A binder for this site has to cover a chemically mixed surface, where hydrophobic side chains on strands and loops lie among histidines, glutamates and arginines. Burying the greasy parts risks taking water away from polar groups that then need new partners. The target is a DUF4830 domain-containing protein from Paenibacillus thiaminolyticus. All structures and binding effects here are computed, not measured.

Target sequence: MNRKISILRIALLFVSMFAGFHYWNDHRERSFTDLVSYPSNDFLSIGFRLNKPLDHSVSEWVSSEAEAATELMQFLGQYRLKKIGEADFRQFVGNRLFEFTISSSHSNPVIVHASENFVHILAGHYYKVVNGPIDVGWIKQFDEKHQSKKTGQ

Starting minibinder, 94 residues: SGKVYVLKKPEGYDFKVFVSSKKMILDIMRQVSKKISAFPHSEEDPDGGYILIIRAKIKSPDEVIKIIEEVFKKFGEKADIEFISEDEEEEVFG

The two are predicted to dock like this:
Amino acid sequence: MNRKISILRIALLFVSMFAGFHYWNDHRERSFTDLVSYPSNDFLSIGFRLNKPLDHSVSEWVSSEAEAATELMQFLGQYRLKKIGEADFRQFVGNRLFEFTISSSHSNPVIVHASENFVHILAGHYYKVVNGPIDVGWIKQFDEKHQSKKTGQ
Amino acid sequence: SGKVYVLKKPEGYDFKVFVSSKKMILDIMRQVSKKISAFPHSEEDPDGGYILIIRAKIKSPDEVIKIIEEVFKKFGEKADIEFISEDEEEEVFG
């Protein structure tokens, strides 16, 4: 009798510890590039979109140059993300600043929507930028640089 | 069945797809991105479900429509395809 109760209590503690670890692991800070990774050898293209609210316009381009994706990931890698709930995301979601999609030949596409302080990865996860805001000036320069190269005109 | 709007533009085709789940979005984009360069958006539909917007620089919408219909069929649903004109773009796409 007492031995069965003790075993049940130990099992419940073990389950509780695993549940707590999984919760902590899911909600800990991670780098942007830990959450958004793609196999560089399978790279097909990067699509990028920048909202320009002052101009009431949108800049949008697609590039087959892997350098554009590498440059963006190197920049975004300085930012740390913490998972938040959808309700919290909606409370703070403002205008999307930029979006990108990295397509790969043998992997699912990576689809990301971002503001200065919040990130949505299509896999159903919402994040807050812990060490934000994301540098808008850099994003605008990145857009301008690769917008001019996209034509190969 | 879910509604699918197809808009021809000078640079290609835009698709607005009303789906019941995020899994449908991922399946559609997994197949689409293997075939063509396309730029997707997704958002929640206030009336329930999800909206997938695909902007593609393609000369024919047929492969994308086929993929959409196949994914809807996989999920036990029927795609209702409607081609719209540029005059209707603001009403449908906003």

The binder meets the target mainly through its first helix, its third strand and the loop leading into that strand. Each trial modifies the best design so far and is compared with it, and every replacement is in the binder.

## Trial 1: E44N

E44N is predicted to be roughly neutral. On the binder's third strand, E44 forms a salt bridge with target R90 but lies near the like charge of target E86. Asparagine instead hydrogen bonds to E86, and the pose shifts. Relief from repulsion may offset the lost bridge, and the starting design stays.

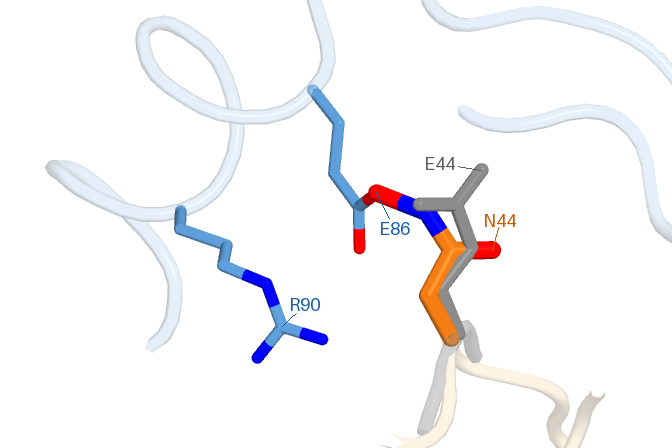
E44N near target E86 and R90, with the old binder laid onto the new pose (old side chain gray, new orange, target residues blue). Throughout, dashed lines are the polar contacts of just the one model drawn; the discussion ignores those that don't recur across predictions.

## Trial 2: E44L and R55G

Together, E44L and R55G come out behind in the prediction. Leucine gives up the salt bridge to target R90, while glycine removes a fourth-strand arginine near target R49. Two like-charge pairings disappear, yet the model cannot place the binder reliably. Glycine may weaken the strand, though neither replacement is isolated.

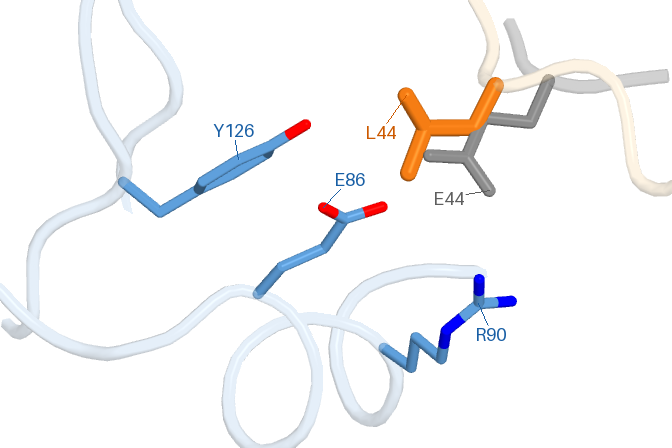
E44L with target E86, R90 and Y126.

## Trial 3: P40T

P40T leaves predicted binding about the same and is not kept. The binder's loop proline rests against target T101, whereas threonine only grazes target E99 and T101. Binder H41 gains packing on target E99 as binder F39 and L26 lose some of theirs, so the changes may roughly cancel.

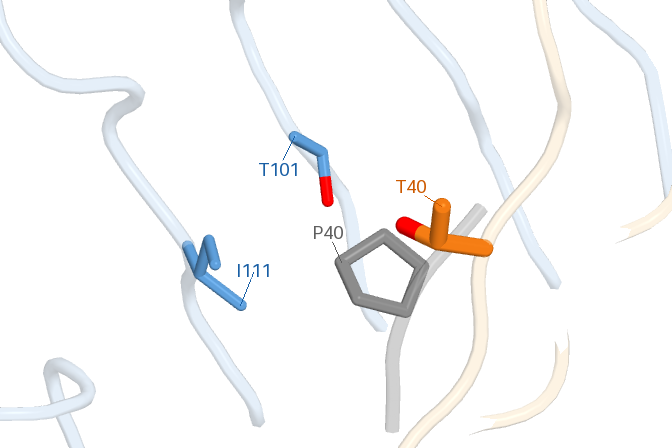
P40T beside target T101 and I111.

## Trial 4: S42K and R55L

The variant with S42K and R55L is predicted to bind far worse. Binder S42, on the third strand, had a backbone hydrogen bond to target R96, and binder R55 lay near target R49. The new pose is too uncertain for contacts to explain the loss.

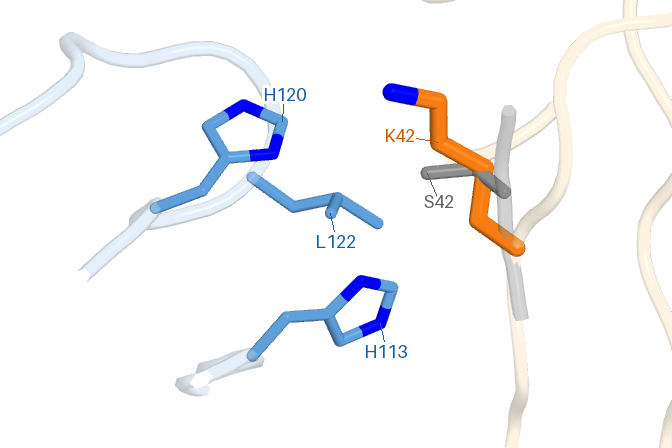
S42K with target H113, H120 and L122.

## Trial 5: R30L and E43Y

R30L with E43Y is expected to reduce affinity sharply. In the binder's first helix, R30 lay against target N108 and hydrogen bonded to it, while binder E43 only brushed target R96. A leucine side chain cannot make that bond, but without a dependable pose the cause remains open.

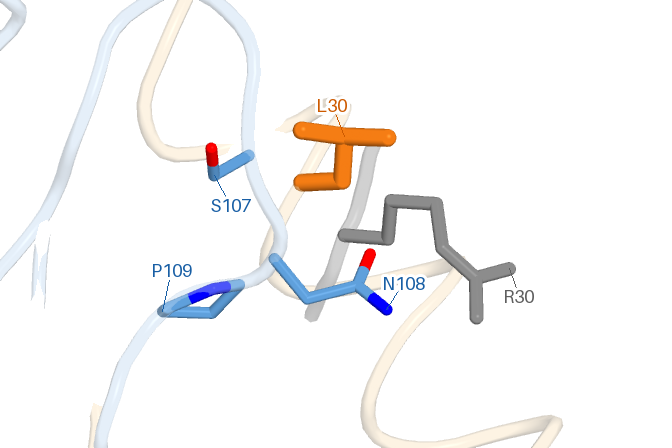
R30L near target S107, N108 and P109.

## Trial 6: R55W

R55W alone is predicted to be strongly deleterious. It removes a positive charge near target R49, yet no trustworthy pose results. Glycine and leucine here also appeared in losing variants, so this arginine may support the binder's own structure in a way the interface contacts do not show.

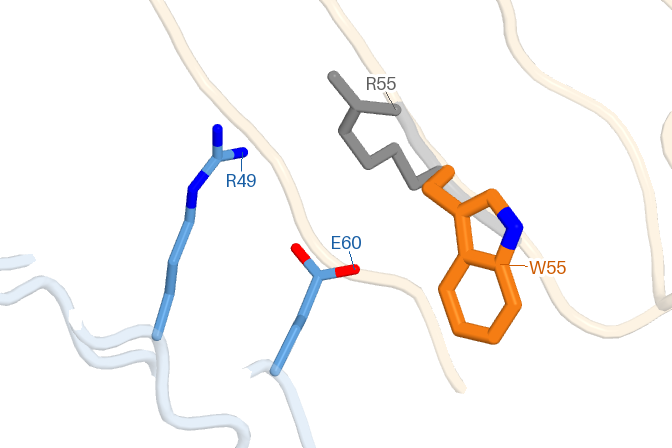
R55W near target R49 and E60, with the variant laid onto the earlier design's pose.

## Trial 7: I25A, S42N and E43G

With I25A, S42N and E43G, the design is much less likely to bind, by the model. Alanine shortens a helix side chain that leaned on target L122, and the other replacements alter the binder strand near target R96. Lost hydrophobic contact and a floppier strand are both plausible causes, but the binder's placement is unresolved.

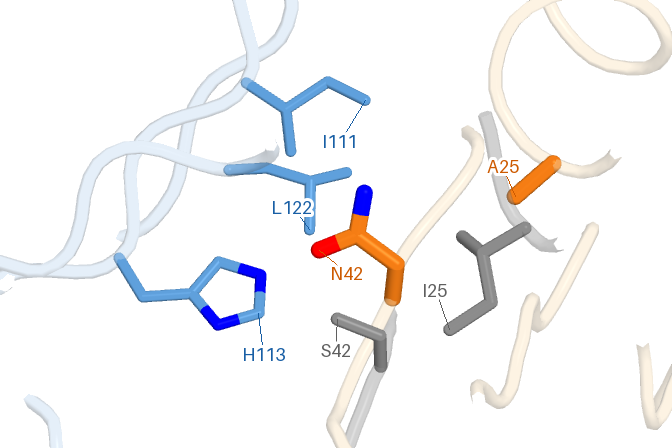
S42N and I25A with target I111, H113 and L122.

## Trial 8: S42D

S42D is predicted to bind far better and gives the new best design so far. Where serine made a backbone hydrogen bond to target R96, aspartate hydrogen bonds to target H120 and the backbone of target A123, and lies against target L122. A carboxylate is a good acceptor for histidine and backbone donors, which may explain the gain.

The pose also shifts, bringing binder K22 and I25 against target A123 while binder P40 leaves target T101, so the benefit may extend beyond one side chain.

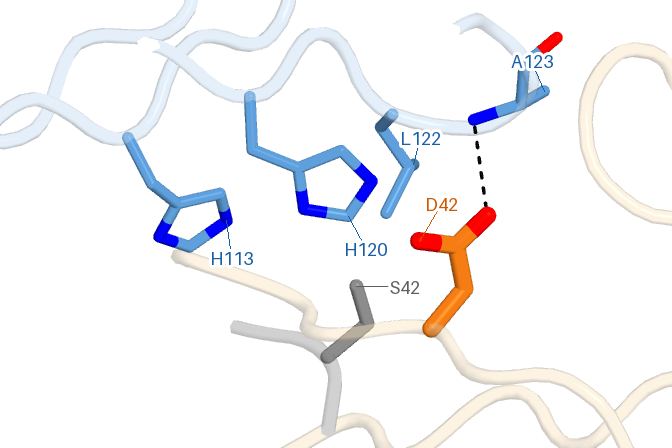
S42D among target H113, H120, L122 and A123.

## Trial 9: I25H and D42S

Combining I25H with D42S puts the design far behind in the prediction. Binder I25 packed against target L122 and A123, but histidine hardly reaches the target. In a shifted pose, serine trades the aspartate's contacts for a backbone hydrogen bond to target H113. A polar ring may suit the hydrophobic patch poorly, although the two effects cannot be separated.

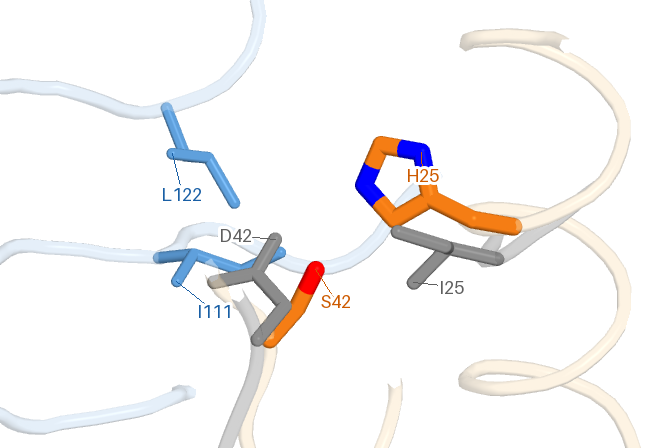
D42S and I25H near target I111 and L122, with the old binder laid onto the new pose.

## Trial 10: K22E, M29V and S37L

K22E, M29V and S37L together are expected to enhance affinity, and all three are carried forward. In the binder helix, E22 keeps lysine's contact with target A123, adds target L122, and hydrogen bonds to the target backbone at A123 instead of G124. Binder V29 rests on target P109, where methionine met target I111. In the binder loop, S37 only skimmed target E60 and V62, whereas leucine packs against target V62 and S64.

Added nonpolar contact may help, but the pose shifts again and no single replacement can take the credit.

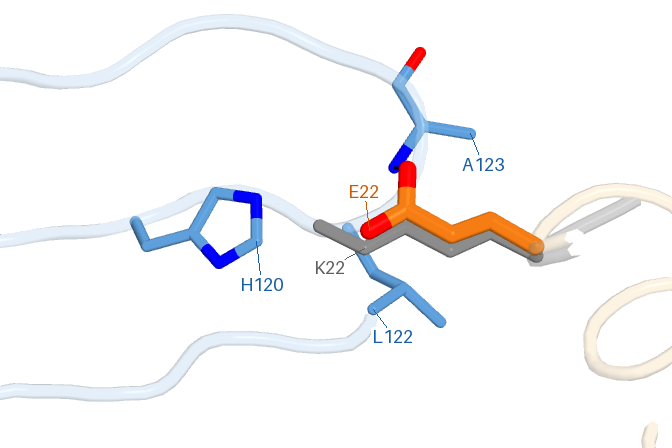
K22E with target H120, L122 and A123, with the old binder laid onto the new pose.

## Trial 11: E11D and L26F

The pair E11D and L26F is predicted to be highly deleterious. Binder loop position 11 loses only a marginal contact with target Q153. Binder L26 sat against target P109, I111 and A123, and phenylalanine adds target N108 and L122. However, binder R30 and P40 lose their packing on target P109 and T101, respectively. The larger ring may gain contacts at the expense of the surrounding fit.

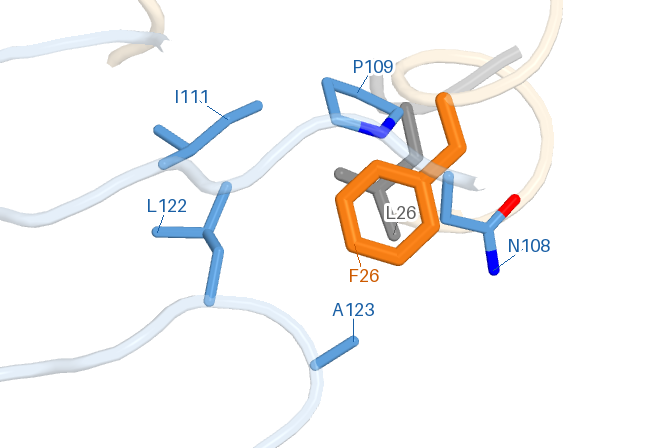
L26F among target N108, P109, I111, L122 and A123.

## Trial 12: R30N, F39Y and H41N

R30N, F39Y and H41N make binding much less likely, by the model. Binder position 30 still touches target P109. Tyrosine keeps most of the contacts of binder F39 but exchanges target E99 for V62. Binder H41 had packed against and hydrogen bonded to target E99, whereas asparagine bonds to target R49. Leaving that glutamate without these partners is one possible cost, and burying the tyrosine hydroxyl is another.

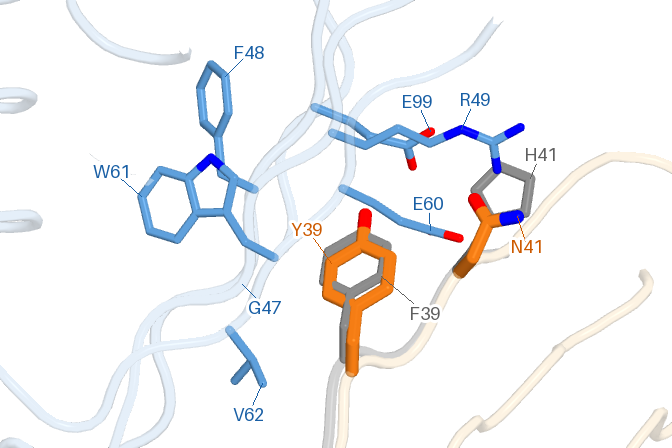
F39Y and H41N with target G47, F48, R49, E60, V62 and E99.

## Trial 13: E11H, A38L and P40L

A large drop in affinity is expected from E11H, A38L and P40L. Binder H11 finds no lasting contact, and binder position 38 stays peripheral. At binder position 40, leucine meets target I111 instead of T101. The pose shifts, and binder E22 loses its hydrogen bond to target A123 while binder L37 leaves target V62. Two bulkier residues may reshape the loop.

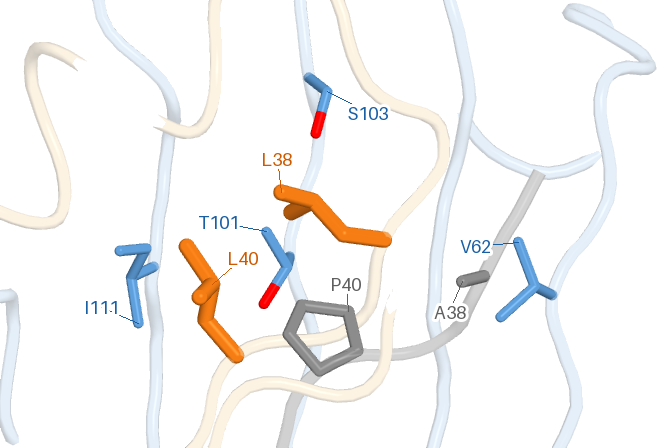
P40L and A38L near target V62, T101, S103 and I111.

## Trial 14: L37Y and F39L

The L37Y and F39L variant is predicted to bind worse. Tyrosine keeps target S64 but swaps target V62 for S45. Binder F39 spanned target G47, F48, R49, E60 and E99, of which leucine retains only E60. A flat ring probably covers the space over the glycine better, though the tyrosine may share the blame.

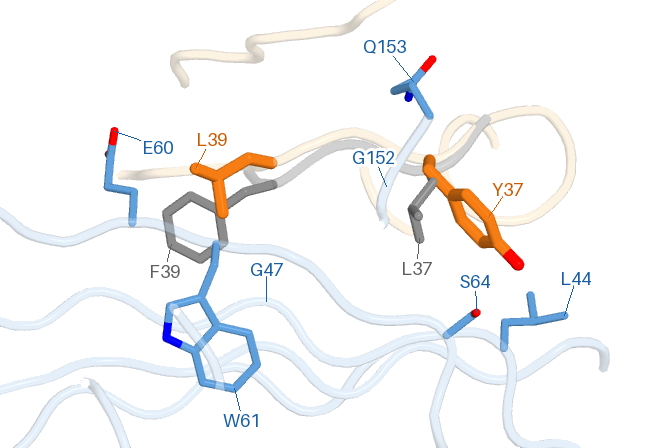
F39L and L37Y with target L44, G47, E60, W61 and S64.

## Trial 15: R30T and L37Y

R30T plus L37Y comes out far behind in the prediction. Threonine keeps the contact with target P109, and tyrosine adds hydrogen bonds to the target backbone at V62, S63 and S64. Meanwhile, binder L26 loses target I111 and A123, and binder F39 loses target E99. The new bonds may not repay the packing lost elsewhere.

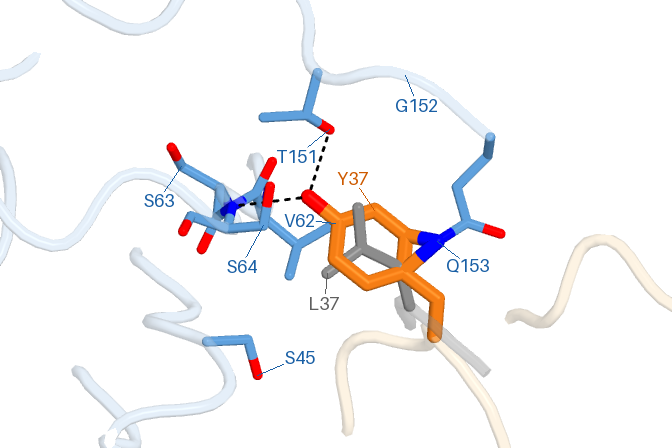
L37Y beside target S45, V62, S63 and S64.

## Trial 16: R30K and D42S

R30K with D42S is predicted to be beneficial, and both are kept. Lysine retains arginine's contact with target P109 and adds target S107. Since the pose shifted in trial 10, binder D42 has been hydrogen bonding to target H113, close to the negative charge of target E99. Serine keeps the H113 bond and makes a backbone hydrogen bond to E99, while binder E22 gains a bond to target H120.

Relief of repulsion may explain why a replacement that was part of a losing pair in trial 9 fits here, although its effect is not separated from that of R30K.

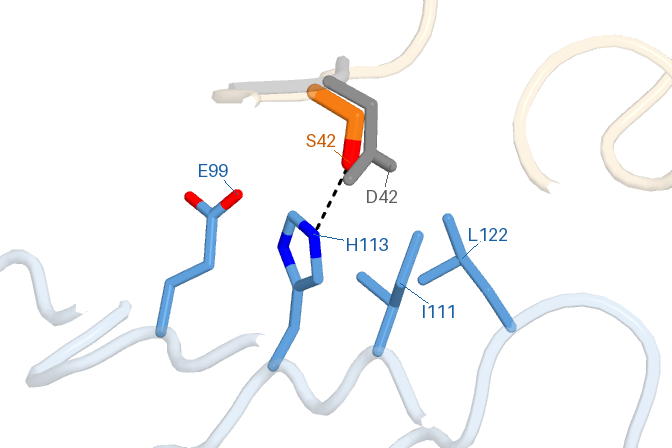
D42S with target E99, I111, H113 and L122.

The best design overall comes from trial 16 and is predicted to bind far better than the start. It carries K22E, M29V, R30K and S37L, with position 42 back at serine.

Final sequence: SGKVYVLKKPEGYDFKVFVSSEKMILDIVKQVSKKILAFPHSEEDPDGGYILIIRAKIKSPDEVIKIIEEVFKKFGEKADIEFISEDEEEEVFG

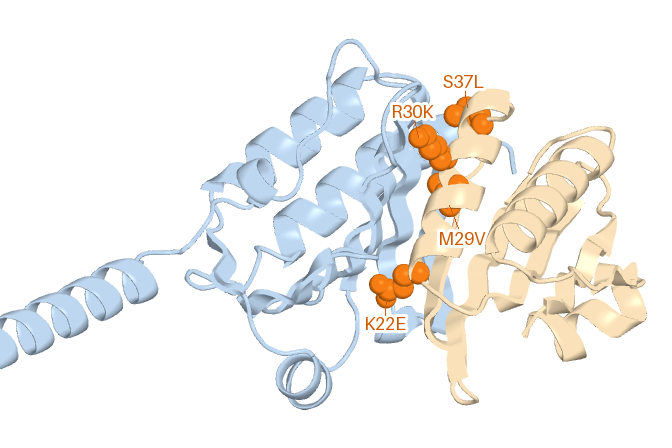
The final complex, with the target pale blue, the binder pale orange and side chains that differ from the start as orange spheres.

For this target, the predictions favor a binder helix with aliphatic side chains at positions 25, 26 and 29, covering target P109, I111, L122 and A123. At the edges of that patch, binder E22 hydrogen bonds to target H120 and the A123 backbone, and binder K30 lies along target S107 and P109.

In the binder loop, they favor leucine at 37 against target V62, phenylalanine at 39 over target G47 and its neighbors, and a compact proline or threonine at 40. On the binder strand, H41 supplies a hydrogen bond to target E99. Binder position 42 calls for a small polar residue matched to the pose: aspartate when it reaches target H120, serine when it sits by target E99. Binder position 44 tolerates glutamate or asparagine in the starting design.

The predictions argue against replacing binder R55 merely because it lies near a like charge. Less certainly, since these replacements came in combinations, they also disfavor alanine or histidine at binder position 25, aromatic rings at 26 and 37, and extra bulk at 38 and 40.